Editing a minibinder against a SnoaL-like protein

The target is a SnoaL-like domain-containing protein from Pseudomonadota.

Target sequence: MKFNDTAPVMTPAGGVPLWLASLAENATLEATVLKRPIEGRADILAVIKHAVSLYEFQHHSYKGTIGDGLYMESYRSQIQGVPIETVVVAHLNEQGETDSVVINHRPLDAALLFSKLMWERVDERFRDCYLTGPEAAAL

Starting binder: LSPEELAALTPEERAIYDASLAQLEIEVREIMRINAEDNLRYIDRRGRELNLSPEQVQAIRDAFLAEHNAQEELNIAAIQRMRNQ

Modelled complex:
Amino acid sequence: MKFNDTAPVMTPAGGVPLWLASLAENATLEATVLKRPIEGRADILAVIKHAVSLYEFQHHSYKGTIGDGLYMESYRSQIQGVPIETVVVAHLNEQGETDSVVINHRPLDAALLFSKLMWERVDERFRDCYLTGPEAAAL
Amino acid sequence: LSPEELAALTPEERAIYDASLAQLEIEVREIMRINAEDNLRYIDRRGRELNLSPEQVQAIRDAFLAEHNAQEELNIAAIQRMRNQ
């Protein structure tokens, strides 16, 4: 089933997805904006809450199961007025728990902005997972 | 956990497991609250930008909340299944 990808421009079709609610205790999160994986349900939730607060809205263009144990979603959003698009692929184990998540952002300039804003907001123990603008410029 | 793994837990380990899932529910509800507040604020702002009537804005808010609340029910049910499997 295809989610409402033709929702009115101002009516977001979004929400906290099932894969987040079903996180296994030992789940892993990888992402375009992460220098290294984040491991564990508690740590994933700690960073995701900040990501959710950065999005002004989420308009899902696709949500669905894409194979045995695989879930995919795609959504449009804005962060500080800058358009950003996201693809999430999640793996569910035999118990229906999410044990692996990969989150990708585009375009690159929006992803770099997202990374900087996350760095400013996450607990100190996660800051080295994200790039700041100056760090990216020095590469 | 699998049913076999759940059955193998000591009473202390099971209590830790249940507490961890109770905490998951708390965090999921908090993340959903944040998401709803952001989207409702966006709806209100776009309504002003597009000069929509108060009735039009309320209809859009109601439609969003209906979908949001339905998703919350699914999320909580999933957490409860993890406790009972």
């Amino acid at each position: 089933m295809k989610f409402n990808d033709t929702a009115p421009v101002m009516t977001p079709a979004g929400g906290v997805p099932l894969w987040l609610a079903s996180l296994a205790e030992n789940a892993t999160l990888e992402a375009t904006v992460l220098k290294r994986p984040i491991e564990g349900r508690a740590d994933i939730l700690a960073v995701i809450k900040h990501a959710v607060s950065l999005y002004e809205f989420q308009h899902h263009s696709y949500k669905g199961t894409i194979g045995d144990g695989l879930y995919m979603e795609s959504y449009r959003s804005q962060i500080q007025g800058v358009p950003i698009e996201t693809v999430v692929v999640a793996h569910l184990n035999e118990q229906g728990e999410t044990d692996s998540v990969v989150i990708n952002h585009r375009p690159l300039d929006a992803a770099l902005l997202f990374s900087k804003l996350m760095w400013e907001r996450v607990d100190e123990r996660f800051r080295d997972c994200y790039l700041t603008g100056p760090e990216a410029a020095a590469l | 956990l699998s049913p076999e793994e759940l059955a193998a837990l000591t009473p202390e380990e099971r209590a830790i497991y249940d507490a961890s899932l109770a905490q998951l529910e708390i965090e999921v509800r908090e993340i959903m609250r944040i998401n709803a507040e952001d989207n409702l604020r966006y709806i209100d702002r776009r309504g002003r930008e597009l000069n929509l009537s108060p009735e039009q804005v309320q209809a859009i808010r109601d439609a969003f909340l209906a979908e949001h609340n339905a998703q919350e029910e699914l999320n909580i049910a999933a957490i409860q299944r993890m406790r009972n499997q």

Every structure and effect described here comes from a computed assessment of a predicted complex, not from measurement.

1. M82R is predicted to be strongly beneficial. In the starting binder, M82 sits in helix 3 and rests against target S22 and E97. Arginine keeps the contact with target E97, adds a salt bridge to it, and hydrogen bonds to the backbone of target A21, S22 and L23. A target helix ends here, and its exposed carbonyls probably suit arginine's several donors well enough to outweigh the nearby positive charge of target R41. This mutant becomes the working design.

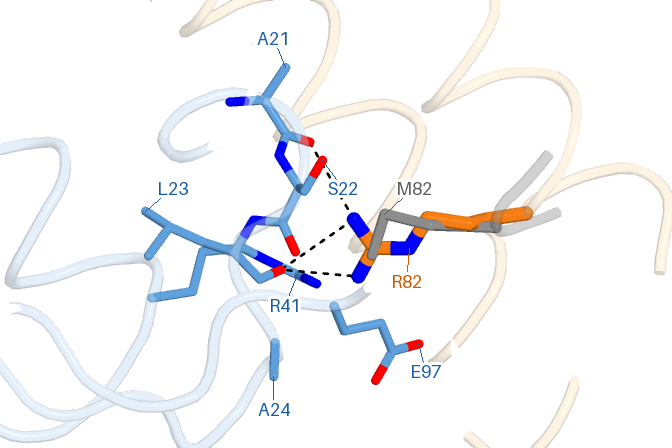
M82R beside target A21, S22, L23, R41 and E97, with the old side chain gray, the new one orange and target residues blue. Throughout, dashed lines are the polar contacts of just the one model drawn; the text goes by what most predictions agree on, which may be fewer bonds.

2. V28R is predicted to be strongly deleterious. V28, in binder helix 2, makes a compact nonpolar contact with target A21. The mutant cannot be placed reliably on the target, so its contacts are unknown, but a long, charged side chain may fit poorly where valine meets a methyl group. The working design keeps V28.

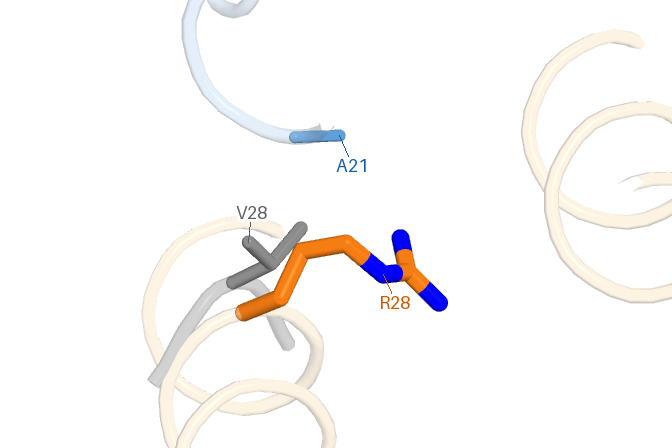
V28R near target A21, with the mutant overlaid on the earlier design's pose.

3. For L21Y+N75V, the prediction is strongly deleterious. N75 in binder helix 3 hydrogen bonds to the backbone of target V16 and lies against target A21. Valine's side chain cannot form that bond and only grazes this patch. In binder helix 2, L21 brushes target R41, while tyrosine finds no lasting partner. The missing hydrogen bond is a plausible cause, though the two edits cannot be separated. Neither is kept.

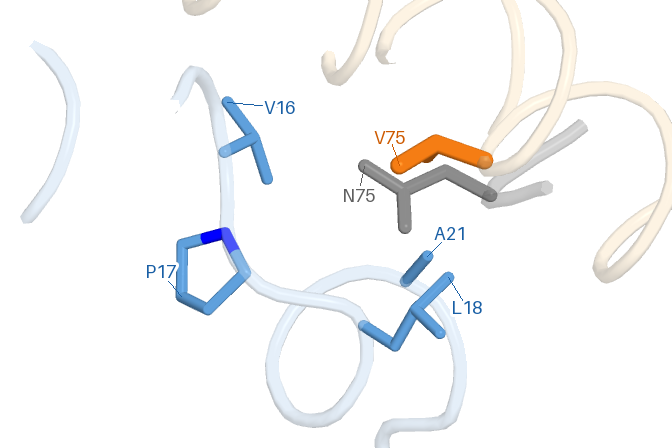
N75V with target V16, P17, L18 and A21.

4. I34Y+R46V, both in helix 2, is predicted to be deleterious. Binder I34 nestles against K49, V52 and S53 on a target helix, whereas the larger tyrosine holds no stable contact. Valine gives up the faint contacts of binder R46 with target A7, P8 and V9, and the salt bridge from binder E27 to target K49 also disappears. The ring may be too bulky for this helical surface. Both edits are dropped.

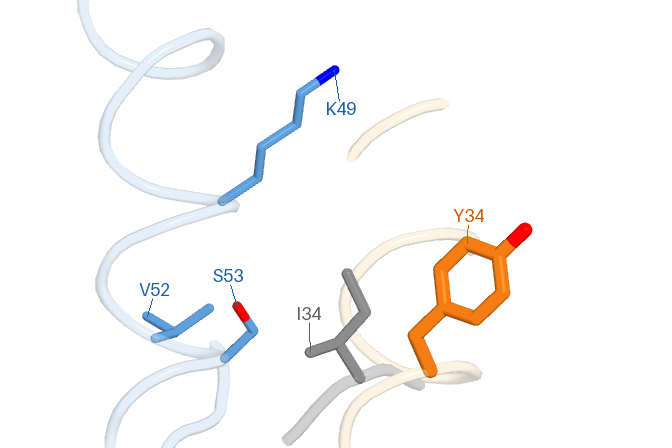
I34Y alongside target K49, V52 and S53.

5. Q71I+N75R, in helix 3, has a strongly deleterious predicted effect. Binder Q71 only skims target V16, P17 and L18, while binder N75 bonds to the target backbone at V16. No dependable arrangement emerges for the mutant, so there are no new contacts to interpret. Arginine can donate hydrogen bonds but may be too long to stand in for asparagine here. The working design is unchanged.

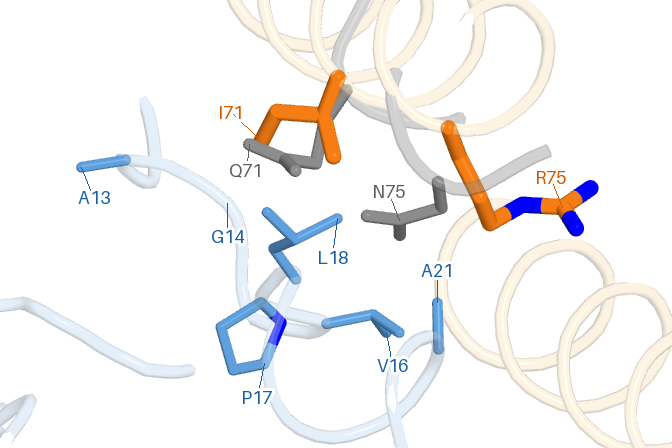
Q71I+N75R superimposed on the earlier design's pose, near target V16, P17, L18 and A21.

6. I34Q+Y42W is predicted to be neutral. Glutamine reduces the packing of binder I34 to a light touch on target S53. Farther along helix 2, tryptophan preserves tyrosine's contact with target F57 and extends to target E56. The broader ring might offset the lost packing, or both edits might matter little: a neutral pair need not mean two neutral edits. Neither is carried forward.

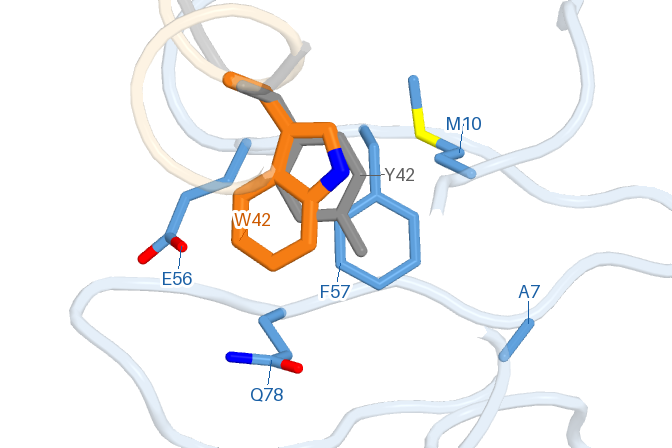
Y42W among target A7, M10, E56, F57 and Q78.

7. R46H+R82I is predicted to be strongly deleterious. Binder R46 has only marginal contacts at this stage, whereas R82 supplies backbone hydrogen bonds and the salt bridge to target E97. An isoleucine side chain can provide neither, which makes R82I the likelier cause, although the mutant's placement is too uncertain to confirm it. Both arginines stay.

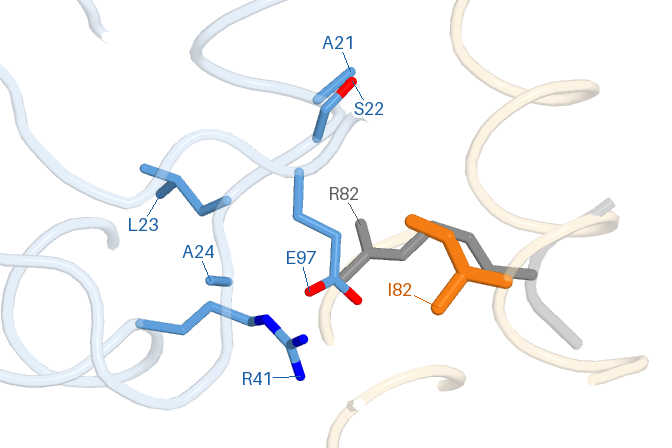
R82I with target A21, S22, L23, R41 and E97.

8. N35Y+N75L comes out strongly deleterious in the prediction. N35 in binder helix 2 touches target V16 and hydrogen bonds to target Q58; tyrosine bonds instead to the backbone of target A13 and G15. Leucine at binder position 75 lies against target L18 and A21 but forfeits the backbone bond to target V16. Binder V28, I31 and I34 each lose some packing, so the new contacts may come at the expense of the fit along helix 2. The pair is set aside.

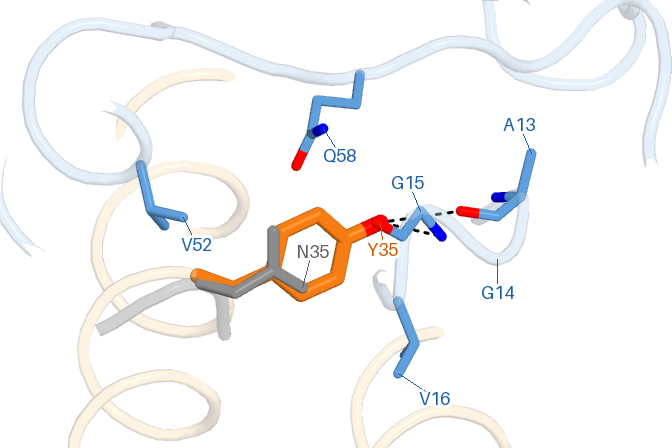
N35Y near target A13, G15, V16 and Q58.

9. I60R+A78V, both in helix 3, is predicted to be beneficial. Binder A78 hardly reaches target L18, but valine is large enough to settle against target A21 and S22, next to binder R82. At binder position 60, a slight contact with target M10 gives way to no consistent contact. Filling space with valine seems the simpler explanation, though no mutant tests it alone. Both edits enter the working design.

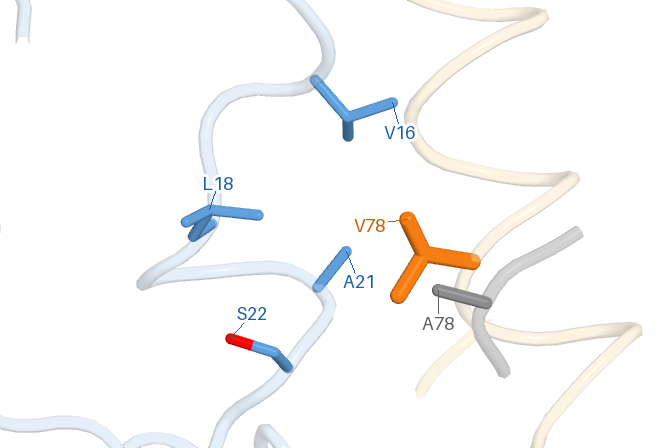
A78V beside target V16, L18, A21 and S22.

10. The predicted effect of E27D+I34L is neutral. E27 in binder helix 2 leans on target L45 and forms a salt bridge with target K49; the shorter aspartate keeps just the first contact. Leucine at binder position 34 meets target K49, V52 and S53 more loosely than isoleucine does. The thinner contacts do not explain the unchanged outcome, but suggest that this salt bridge is dispensable. The working design retains E27 and I34.

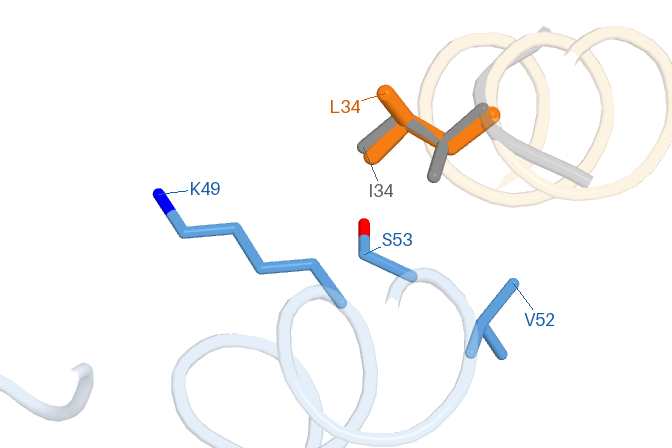
I34L with target K49, V52 and S53.

11. L21G+R82L is predicted to be strongly deleterious. Leucine at binder position 82 touches target S22 and E97, much as the original methionine does, without arginine's salt bridge or backbone bonds. Together with the first mutant, this suggests that packing alone is a poor substitute for those polar interactions. Glycine at binder position 21 loses a glancing contact with target R41 and may also weaken helix 2. Neither edit is adopted.

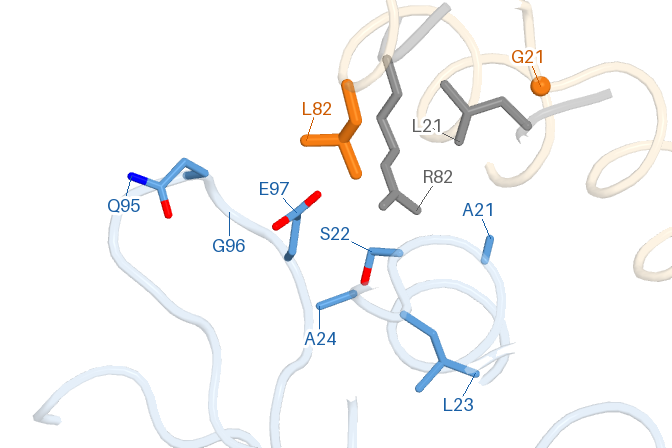
L21G+R82L with target A21, S22, L23, Q95 and E97.

12. For N35H+A63E, the prediction is beneficial. Histidine preserves the hydrogen bond that binder N35 makes to target Q58, and its ring fits against target V16 and Q58. In binder helix 3, glutamate reaches target T11, where A63 has no regular partner. Binder N39 and Y42 also gain contact with target P12, and N39 bonds to the backbone of target Q58. The pair appears to seat the binder more closely on two target loops, and both edits join the working design.

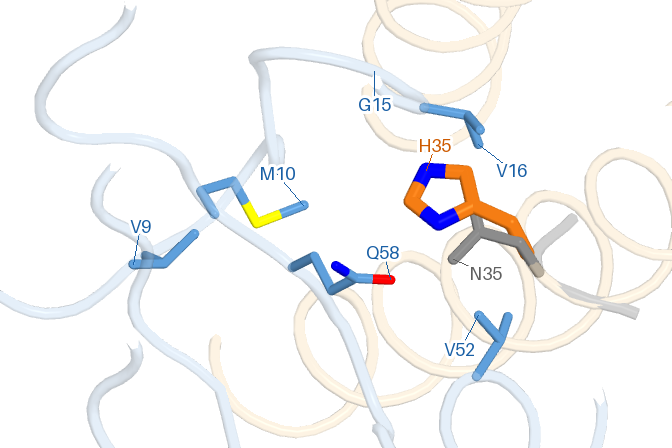
N35H among target G15, V16, V52 and Q58.

13. S20Y+E63Q is predicted to be strongly deleterious. S20 in binder helix 2 hydrogen bonds to target R41; tyrosine lies against target E25 and R41, with the bond now coming from its backbone. Glutamine at binder position 63 loses target T11, and binder N39 lets go of target P12 and Q58. Either the added bulk or the removed charge could shift the binder away from these loops. S20 and E63 remain.

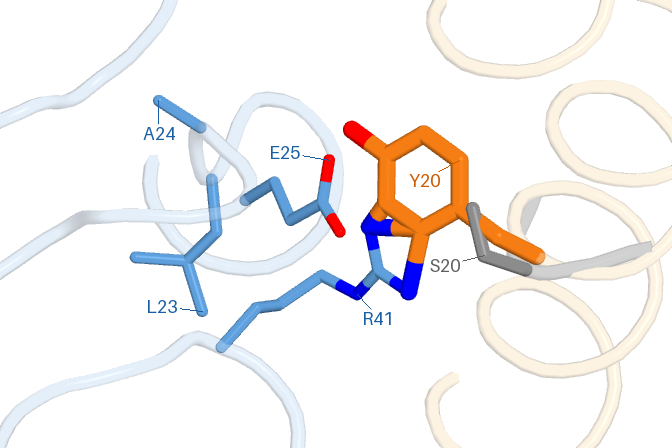
S20Y near target L23, A24, E25 and R41.

14. Y42I, on its own, is predicted to be strongly deleterious. Binder Y42 spans two target loops, contacting V9, P12 and F57 and hydrogen bonding to the backbone of V9. Isoleucine, with neither ring nor hydroxyl, reaches only target E56, and binder E27, E30 and I34 lose their contacts with target K49. Since tryptophan is tolerated in an earlier pair, a large aromatic surface may matter more than the hydroxyl. The working design keeps Y42.

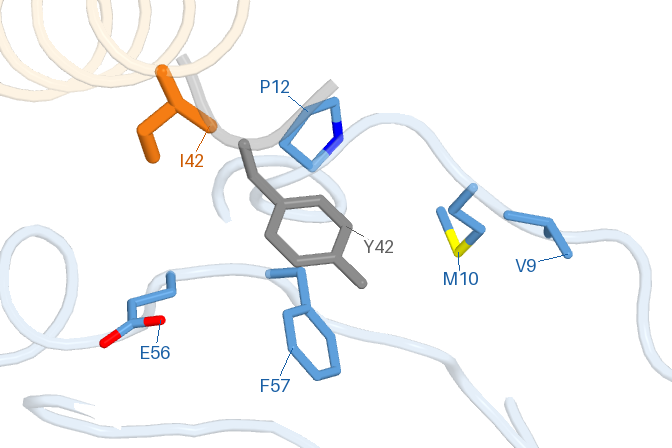
Y42I with target V9, M10, P12, E56 and F57.

15. M32N+L74D is predicted to be neutral. Asparagine at position 32 of binder helix 2 rests on target V16, as methionine does. In binder helix 3, leucine and aspartate at position 74 both merely brush target L18. Each position keeps its partner, which may be why the more polar side chains are tolerated. The edits are not retained.

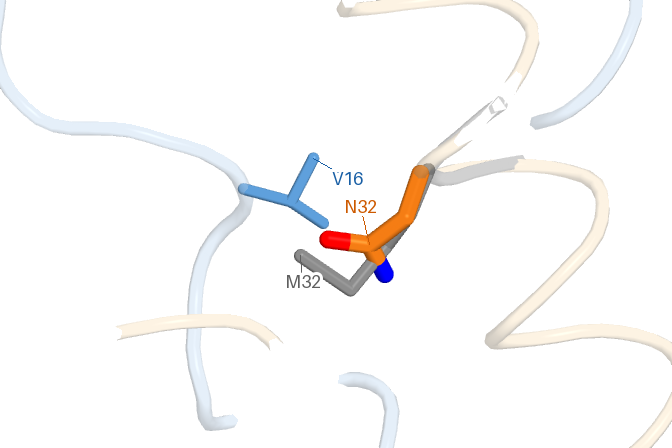
M32N beside target V16.

16. H35Y+E67R has a deleterious predicted effect. Tyrosine at binder position 35 still touches target V16 and Q58 but, as in the eighth mutant, makes no hydrogen bond to Q58. In binder helix 3, E67 contacts target A13 and G14 and bonds to the backbone of G14; arginine turns instead to target P12 and the backbone of target M10. Swapping an acceptor for a donor plausibly forces this change of partner. Either edit could be responsible, and both are discarded.

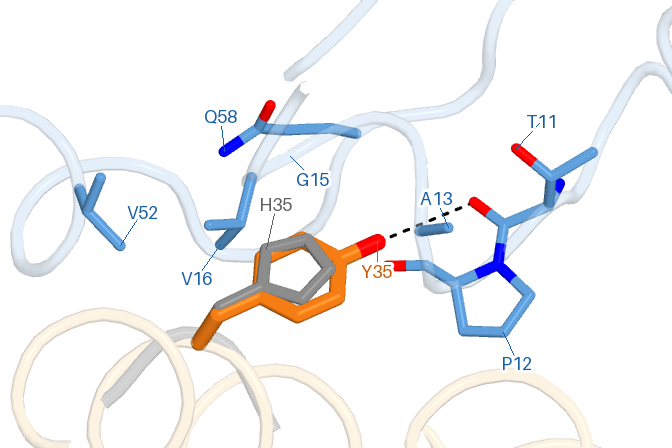
H35Y near target P12, G15, V16, V52 and Q58.

17. L21G+M32F is predicted to be deleterious. Phenylalanine meets the same target V16 as binder M32, gaining no new partner. Glycine removes the light contact of binder L21 with target R41, and nearby binder L24 loses target L45, as it does in each mutant that replaces L21. Binder L21 may therefore help position helix 2, although it is never edited alone. The working design stays as it is.

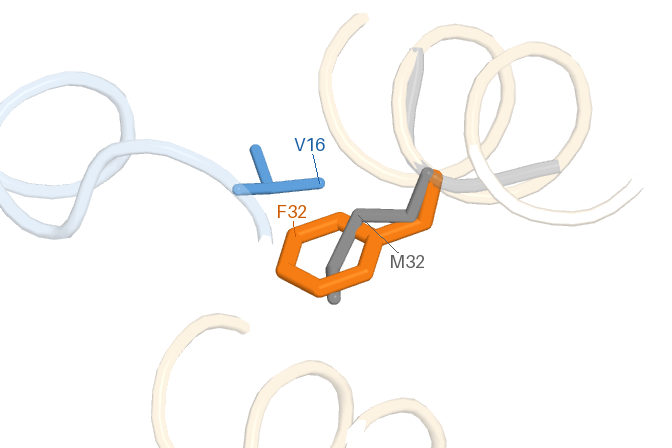
M32F next to target V16.

The best design overall is the twelfth mutant, which carries N35H+I60R+A63E+A78V+M82R. Relative to the start, these edits together are predicted to be strongly beneficial, and the interface is modelled with confidence.

Final binder: LSPEELAALTPEERAIYDASLAQLEIEVREIMRIHAEDNLRYIDRRGRELNLSPEQVQARRDEFLAEHNAQEELNIAVIQRRRNQ

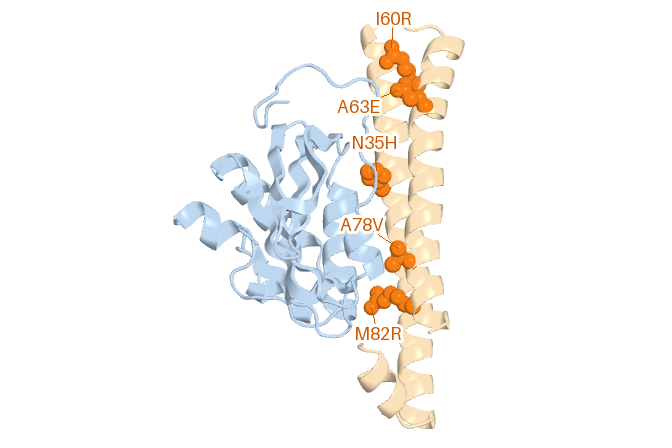
The whole final complex, with the target pale blue, the binder pale orange and the side chains that differ from the start as orange spheres.

The predictions favor a binder whose helices 2 and 3 combine close packing with hydrogen bonds to exposed target backbone. The clearest preferences come from single edits: arginine at binder position 82, facing the target's helix end and E97; an aromatic ring at 42, between target V9, P12 and F57; and compact valine over arginine at 28.

Paired edits give less certain guidance. They favor histidine at binder position 35 to bond with target Q58, valine at 78 against target A21 and S22, and glutamates at 63 and 67 along the target loop from T11 to G14. They also support keeping binder S20, L21, I34 and N75, although N75 ends up packing without its early backbone bond. Binder R60 contacts target M10 in the final complex, but its own contribution is untested, while binder positions 27, 32 and 74 tolerate the polar replacements tried. In the binder, the predictions argue against nonpolar side chains at 82 or 75, losing the ring at 42, glycine at 21, and bulky tyrosine at 20, 34 or 35.